Editing a minibinder against a DUF2004 domain

The target is a DUF2004 domain-containing protein from Bacteroidota, possibly just one domain of it, and the starting design is a helical minibinder of 64 residues.

Target sequence: MIPYLIPFERVGEFILNDSIENYIHLFLFTIEDHSNQEAPSVNYSIDQPEMTLFVNNKIIESIACYEELLYKGKNLIGMTIADFINHIGENYYGEIDELNFEDDNIPQFVYQFESVDLQVWVKGDQGKIVTIIVSSY

Starting design: MLTDKEKARKVFSLLRQVGKEAHIAKQYINLMGLSDDADILKIFVKFAERMPQFTDEIKEILES

In silico complex, binder last:
């Protein structure tokens, strides 16, 4: 599928706040059920492009994109944060969180772009975007 | 010198951001694949500890 972004609304064919039941017959998902945790989610993943839908009570709450997220003719994944700001015309809000994965000695930095509801994860010496979470909160 | 209308608008925007904090914490837990209760709690505590910053920002707006 082509993962084009419409902020607050969708990534490609996946509509935020829609029922996952509308998509189960259209895509071959890998499913990870975390519904018994204090932050419950059932995660529906595809490989081409690599994406994860975070689902709660059958509703698509957010979508993580790891390889490709298209906006205004460019892929947002792999941009520097500065190029991203210039391309979307919006700035982040609040503190930049530093998060360390247990098996990775390279920290990631997370930017909240409230005006477009994008959570942008940045990694490495060049400060490149590696993941964007899209939602409509 | 902010008017009361301008102060109310700015304060409401901050209160809306406070409402988003639990959602952001959940996104961190889900993206990082955290499953141990202790790791999940560390994320929740991180977000709880930054609530005073929102309170301080609101106070600054009210004193403008």
């Amino acid at each position: 599928m082509i993962p084009y972004l419409i902020p607050f609304e969708r990534v490609g064919e996946f509509i935020l706040n829609d029922s996952i039941e509308n998509y189960i017959h259209l895509f071959l998902f890998t499913i990870e059920d975390h519904s018994n945790q204090e932050a419950p989610s059932v995660n529906y993943s595809i490989d081409q492009p690599e994406m994860t839908l975070f689902v709660n009570n059958k509703i698509i709450e957010s979508i993580a994109c790891y390889e490709e997220l298209l906006y205004k003719g460019k892929n947002l994944i792999g941009m520097t944060i500065a190029d991203f700001i210039n391309h979307i015309g919006e700035n982040y809000y609040g503190e930049i969180d530093e998060l360390n994965f247990e098996d990775d000695n390279i920290p990631q930095f997370v930017y909240q772009f409230e005006s477009v509801d994008l959570q942008v994860w940045v990694k490495g010496d060049q400060g490149k975007i590696v993941t964007i979470i899209v939602s409509s909160y | 010198m902010l008017t009361d209308k301008e102060k109310a608008r700015k304060v409401f925007s901050l209160l809306r951001q406070v409402g988003k904090e639990a959602h952001i914490a959940k996104q961190y837990i889900n993206l990082m694949g955290l499953s141990d209760d202790a790791d999940i709690l560390k994320i929740f505590v991180k977000f709880a500890e930054r609530m005073p910053q929102f309170t301080d920002e609101i106070k600054e707006i009210l004193e403008s």

The binder lays its second helix across the target's strands and neighboring loops, while its third helix reaches the target's Asp97. The site mixes greasy side chains, such as Leu99 and Trp121, with polar and acidic ones. All structures and binding outcomes here are computer predictions, and none comes from an experiment. Each mutant is built on the best design so far and compared with it. Edited residues always belong to the binder.

The first mutant changes lysine 20 to proline and asparagine 30 to tyrosine. Lys20 forms a salt bridge with the target's Asp117 and lies against Tyr137, while Asn30 rests on the target's Phe54. Predicted affinity hardly moves, and both edits are dropped. Pro20 has no lasting contact, whereas Tyr30 meets the target's His34 and Ser41 and hydrogen bonds to the Ala39 backbone. Gains and losses may cancel, but the two edits cannot be judged separately.

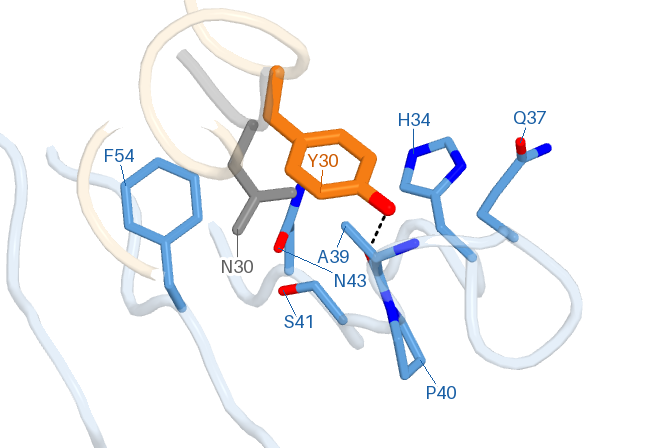
Asparagine 30 to tyrosine, with the old side chain in gray, the new one in orange and target residues, including His34, Ala39, Ser41 and Phe54, in blue. In every panel, a dashed line is a polar contact in that particular model; the text goes by what most predictions agree on, which may be fewer bonds.

Next comes histidine 23 to phenylalanine, where the histidine leans on the target's Tyr137. Predicted affinity rises, making this the best design so far. Phe23 keeps that contact and also reaches the target's Glu61 and Ser135. The larger, less polar ring probably covers this patch more fully.

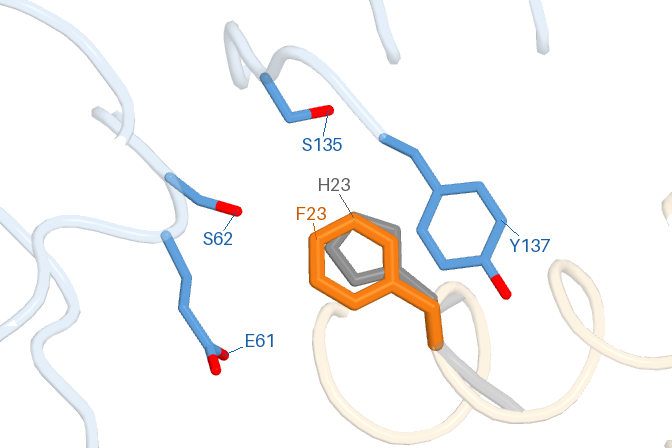
Histidine 23 to phenylalanine, beside the target's Glu61, Ser135 and Tyr137.

On the third helix, arginine 50 to tyrosine replaces a salt bridge partner of the target's Asp97. The edit is predicted to be harmful, so arginine stays. Tyr50 still hydrogen bonds to Asp97, but a neutral hydroxyl is likely a poorer match than a positive charge for this acidic spot.

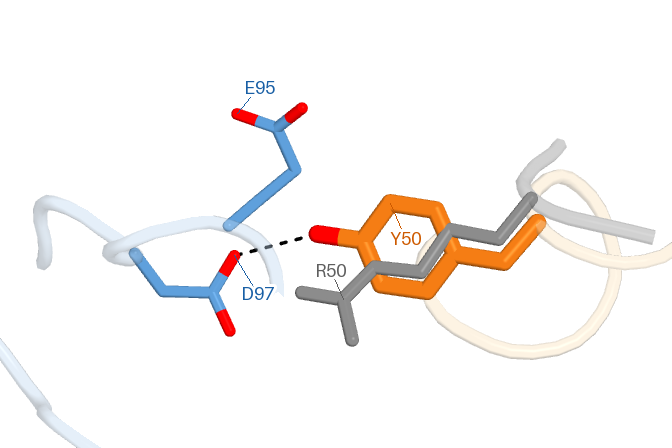
Arginine 50 to tyrosine, near the target's Glu95 and Asp97.

Isoleucine 40 to lysine alters a residue that only grazes the target's Gln37. The mutant is predicted to bind about as well and is set aside. Lys40 hydrogen bonds to Gln37, but the binder's Phe44 and Lys46 lose some close contact with the target, which may offset the gain.

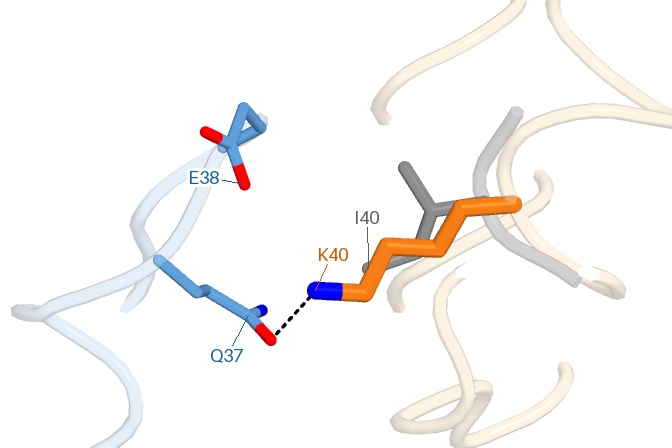
Isoleucine 40 to lysine, with the target's Gln37 and Glu38.

Leucine 31 to glutamine acts on a side chain nestled among the target's Tyr66, Trp121, Thr131 and Ile133. This is predicted to be harmless but no improvement, and leucine remains. Gln31 preserves most of those contacts and hydrogen bonds to Tyr66, which may repay the cost of putting an amide in greasy surroundings.

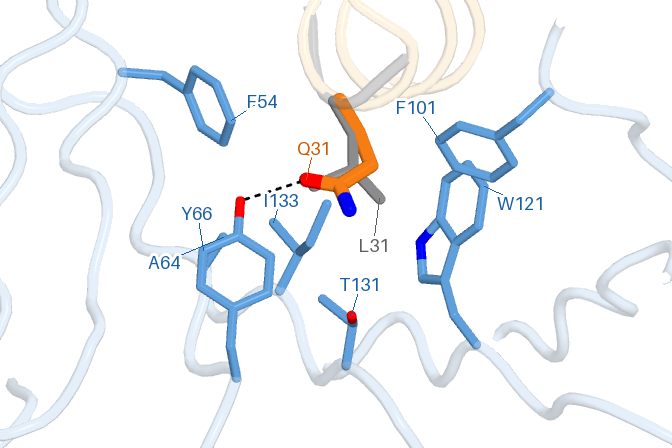
Leucine 31 to glutamine, among the target's Tyr66, Trp121, Thr131 and Ile133.

The following mutant combines lysine 26 to arginine with phenylalanine 47 to histidine. Lys26 lies along the target's Ala39, hydrogen bonds to the Pro40 backbone and pairs with Glu61; Phe47 just brushes the target's Asp97. Predicted affinity falls sharply, and neither edit is kept. Arg26 retains only the salt bridge, His47 hydrogen bonds to Asp97, and the binder's Tyr28 loses its hydrogen bond to the target's Gln112. The helices may have shifted, though either edit could be responsible.

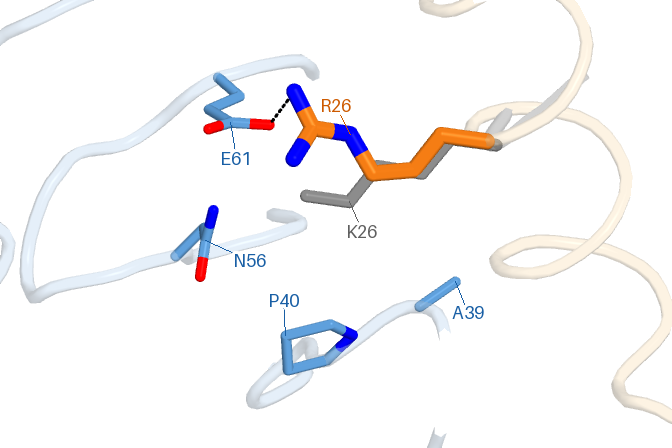
Lysine 26 to arginine, near the target's Ala39, Pro40 and Glu61.

Methionine 32 to serine shortens a side chain that spans the target's Leu99, Phe101 and Trp121. Predicted affinity decreases, so methionine is retained. Ser32 reaches only Phe101, and presumably it is too small and polar to cover this hydrophobic patch.

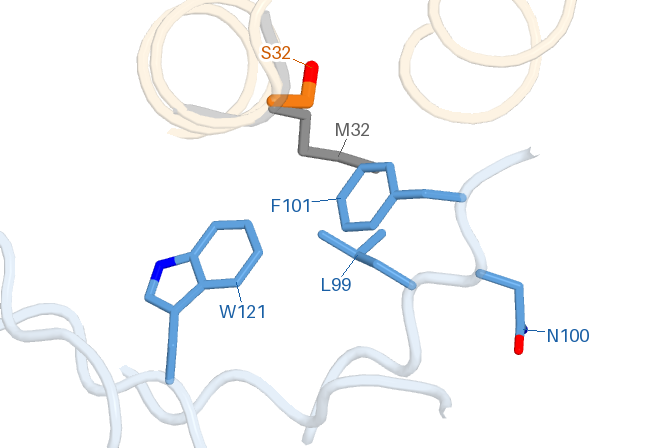
Methionine 32 to serine, facing the target's Leu99, Phe101 and Trp121.

Isoleucine 43 to lysine puts a charge where the binder has only glancing contact with the target's Leu99. The change is expected to hurt and is discarded. Lys43 does form a salt bridge with the target's Asp97, but the binder's Lys46 no longer lies snugly against that residue, and Phe44 leaves the target's Glu38. Since Lys46 and Arg50 already serve Asp97, another positive charge may simply crowd them.

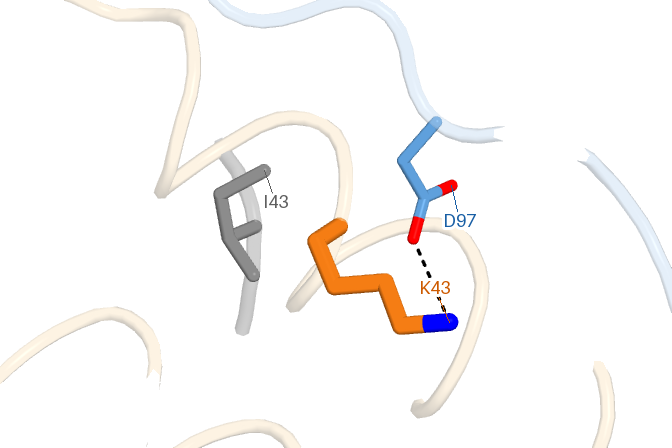
Isoleucine 43 to lysine by the target's Asp97, with the earlier binder superimposed on the mutant's pose.

Glutamate 57 to aspartate trims a fourth-helix residue that has no regular contact with the target. Predicted affinity holds level, and the edit is not adopted. Asp57 carries the same charge and makes no lasting contact either, so the target probably sees little difference.

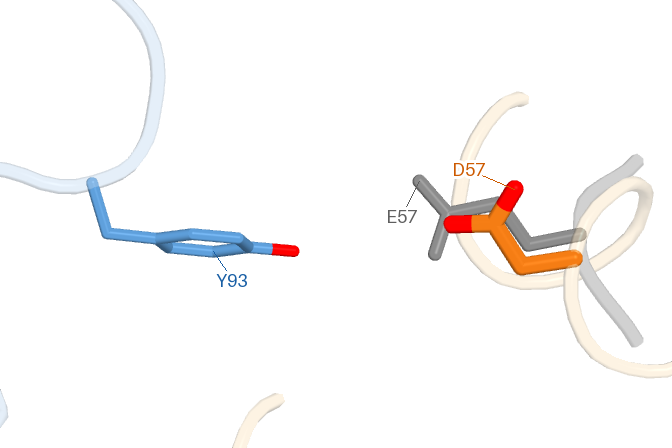
Glutamate 57 to aspartate, shown with the target's Tyr93.

In a binder loop, serine 35 to glutamate changes a residue that skims the target's Gln37. The predicted effect is negligible, and serine stays. Glu35 merely skims the target's His34 instead, which suggests that this position contributes little.

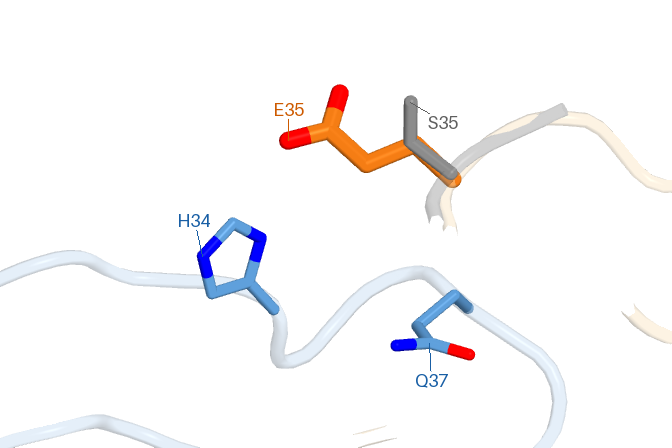
Serine 35 to glutamate, near the target's His34 and Gln37.

Tyrosine 28 to glutamate returns to the second helix. Tyr28 hydrogen bonds to the target's Asp97 and Gln112, and its ring is surrounded by Leu99, Val110, Gln119 and Trp121. The mutant is predicted to bind far worse and is rejected. Its position on the target is too uncertain to read contacts from, but losing the ring and adding an acid near Asp97 could both be costly.

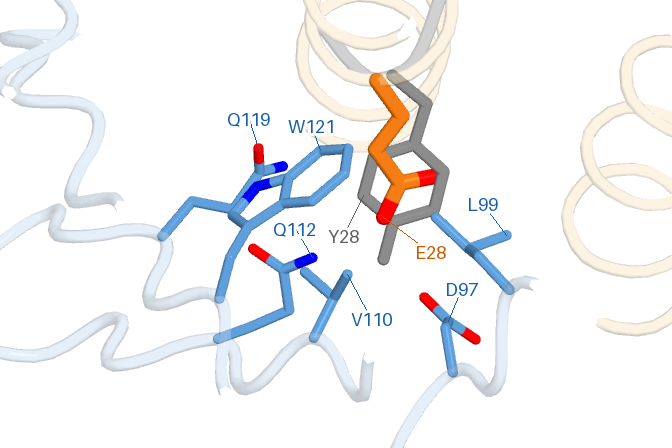
Tyrosine 28 to glutamate, with the target's Asp97, Leu99, Gln112 and Trp121.

Tyrosine 28 to asparagine offers the same target pocket an uncharged side chain that can still hydrogen bond. Predicted affinity drops steeply, and tyrosine stays. Again no reliable placement emerges. Because asparagine is neutral, charge repulsion cannot be the whole explanation at this position.

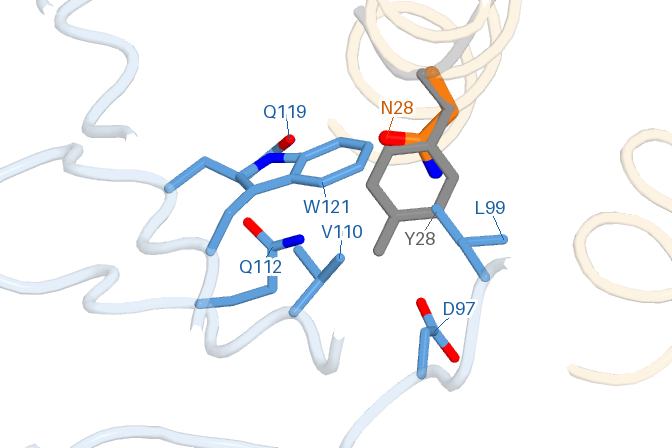
Tyrosine 28 to asparagine, with the target's Asp97, Val110, Gln112 and Trp121.

Tyrosine 28 to aspartate swaps the ring that lies against the target's Leu99 and Trp121 for a short acid. This is predicted to be very harmful and is also discarded. The binding geometry is again uncertain, consistent with a pocket that needs the ring's bulk and reach.

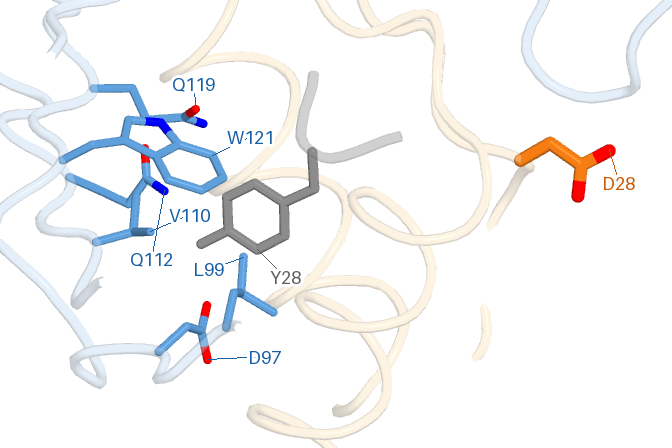
Tyrosine 28 to aspartate, with the mutant overlaid on the earlier design's pose near the target's Asp97, Leu99 and Trp121.

Another mutant pairs leucine 31 to glutamine with glutamate 57 to valine. Leu31 sits among the target's Tyr66, Trp121, Thr131 and Ile133, while Glu57 has no regular partner on the target. Predicted affinity increases, and both edits enter the best design so far. Gln31 now hydrogen bonds to Thr131 as well as Tyr66. On the first helix, the binder's Lys5 bonds to the target's Asn36 backbone and Arg9 pairs with Glu38, although Lys20 gives up its salt bridge to Asp117. Glutamine alone made no clear difference, so the gain seems to need Val57, alone or in combination. Val57 has no lasting target contact, and how it would help is unexplained.

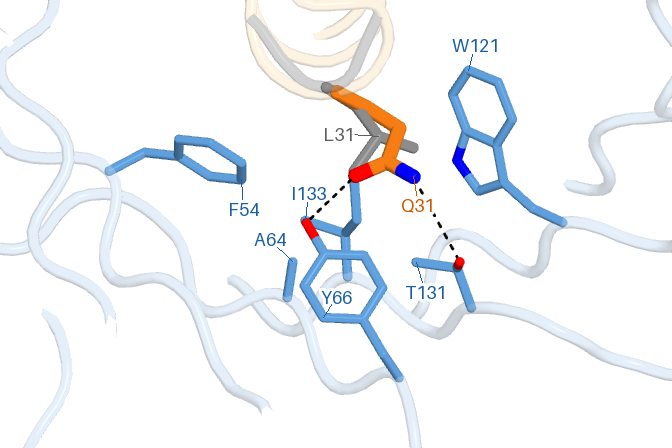
Leucine 31 to glutamine in the double mutant, among the target's Tyr66, Trp121, Thr131 and Ile133.

Lysine 26 to tyrosine replaces a residue that rests on the target's Ala39 and pairs with Glu61. The mutant is predicted to bind worse, so lysine is kept. Tyr26 lies against Ala39 and Pro40 but forms no salt bridge, and the binder's Gln31 loses its bond to the target's Thr131. Charge probably matters here, though the earlier arginine mutant leaves open whether charge alone is enough.

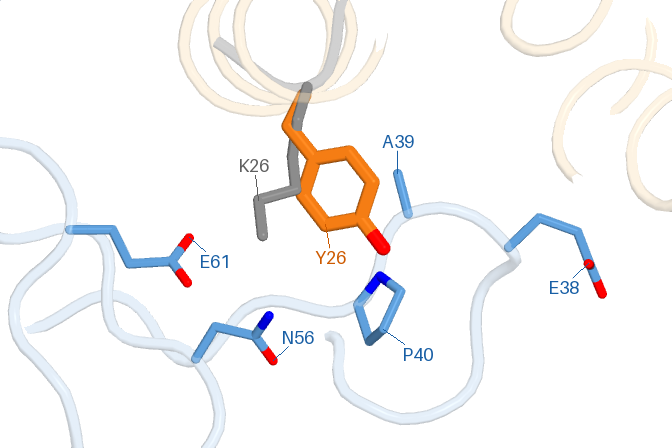
Tyrosine in place of lysine 26, near the target's Ala39, Pro40 and Glu61.

Tyrosine 28 to glycine removes the side chain that bonds to the target's Asp97 and Gln112 and lies against Trp121. Predicted affinity falls a long way, and the edit is dropped. The binder cannot be placed with confidence. As with the polar replacements, the likely cause is the loss of the ring and its hydroxyl, and glycine may also loosen the helix.

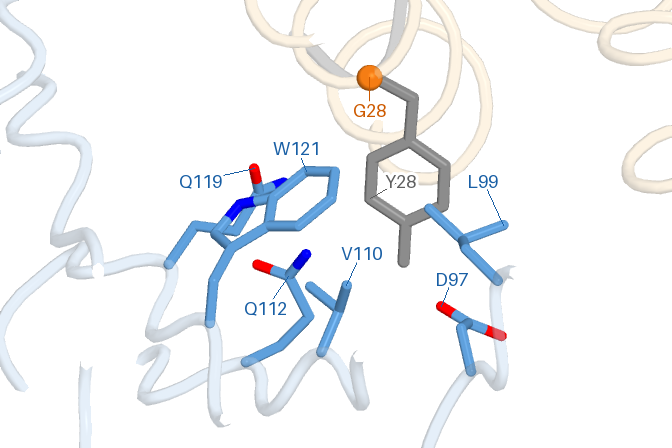
Tyrosine 28 to glycine, with the target's Asp97, Leu99, Gln112 and Trp121.

Glycine 19 to proline changes a residue whose backbone hydrogen bonds to the target's Tyr137. The edit is predicted to be helpful and is carried forward. Pro19 keeps that bond and adds no contact, so the contacts do not explain the gain. Proline may stiffen the backbone near the start of the second helix in a shape suited to binding.

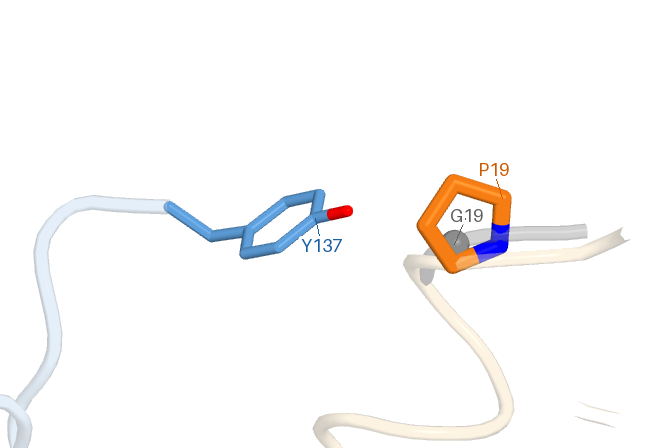
Glycine 19 to proline, beside the target's Tyr137.

This mutant is the best design overall. It carries Pro19, Phe23, Gln31 and Val57, has a confidently modelled interface, and is predicted to bind far better than the starting design.

Final design: MLTDKEKARKVFSLLRQVPKEAFIAKQYINQMGLSDDADILKIFVKFAERMPQFTDVIKEILES

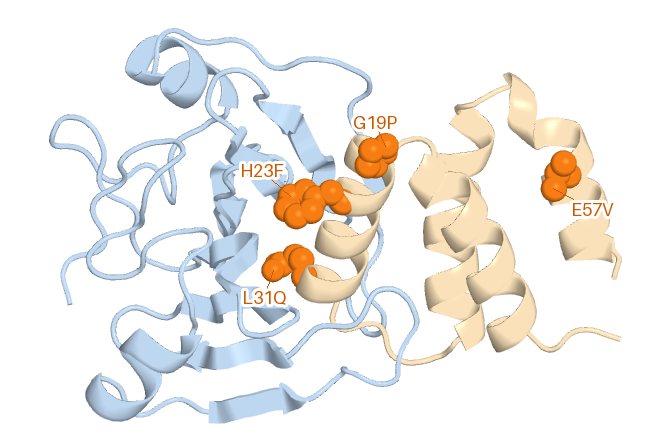
The final complex, with the target in pale blue, the binder in pale orange and the side chains that differ from the start as orange spheres.

For this target, the predictions favor an interface carried by the binder's second helix. Above all they favor tyrosine at 28, filling the pocket by the target's Leu99, Val110 and Trp121 while bonding to Asp97 and Gln112. They also favor a long hydrophobic side chain at 32 and phenylalanine at 23, against the target's Ser135 and Tyr137. Position 31 accepts leucine or a glutamine that bonds to the target's Tyr66, and proline suits position 19. Val57 is favored alongside Gln31, for reasons that remain unclear.

Around this core, the predictions favor positive charges facing the target's acids: Lys26 at Glu61, and Arg50 at Glu95 and Asp97. They argue against small or acidic residues at 28, serine at 32, tyrosine in place of the charges at 26 or 50, the combination of Arg26 with His47, and an extra lysine at 43, where even a new salt bridge comes with lower predicted affinity.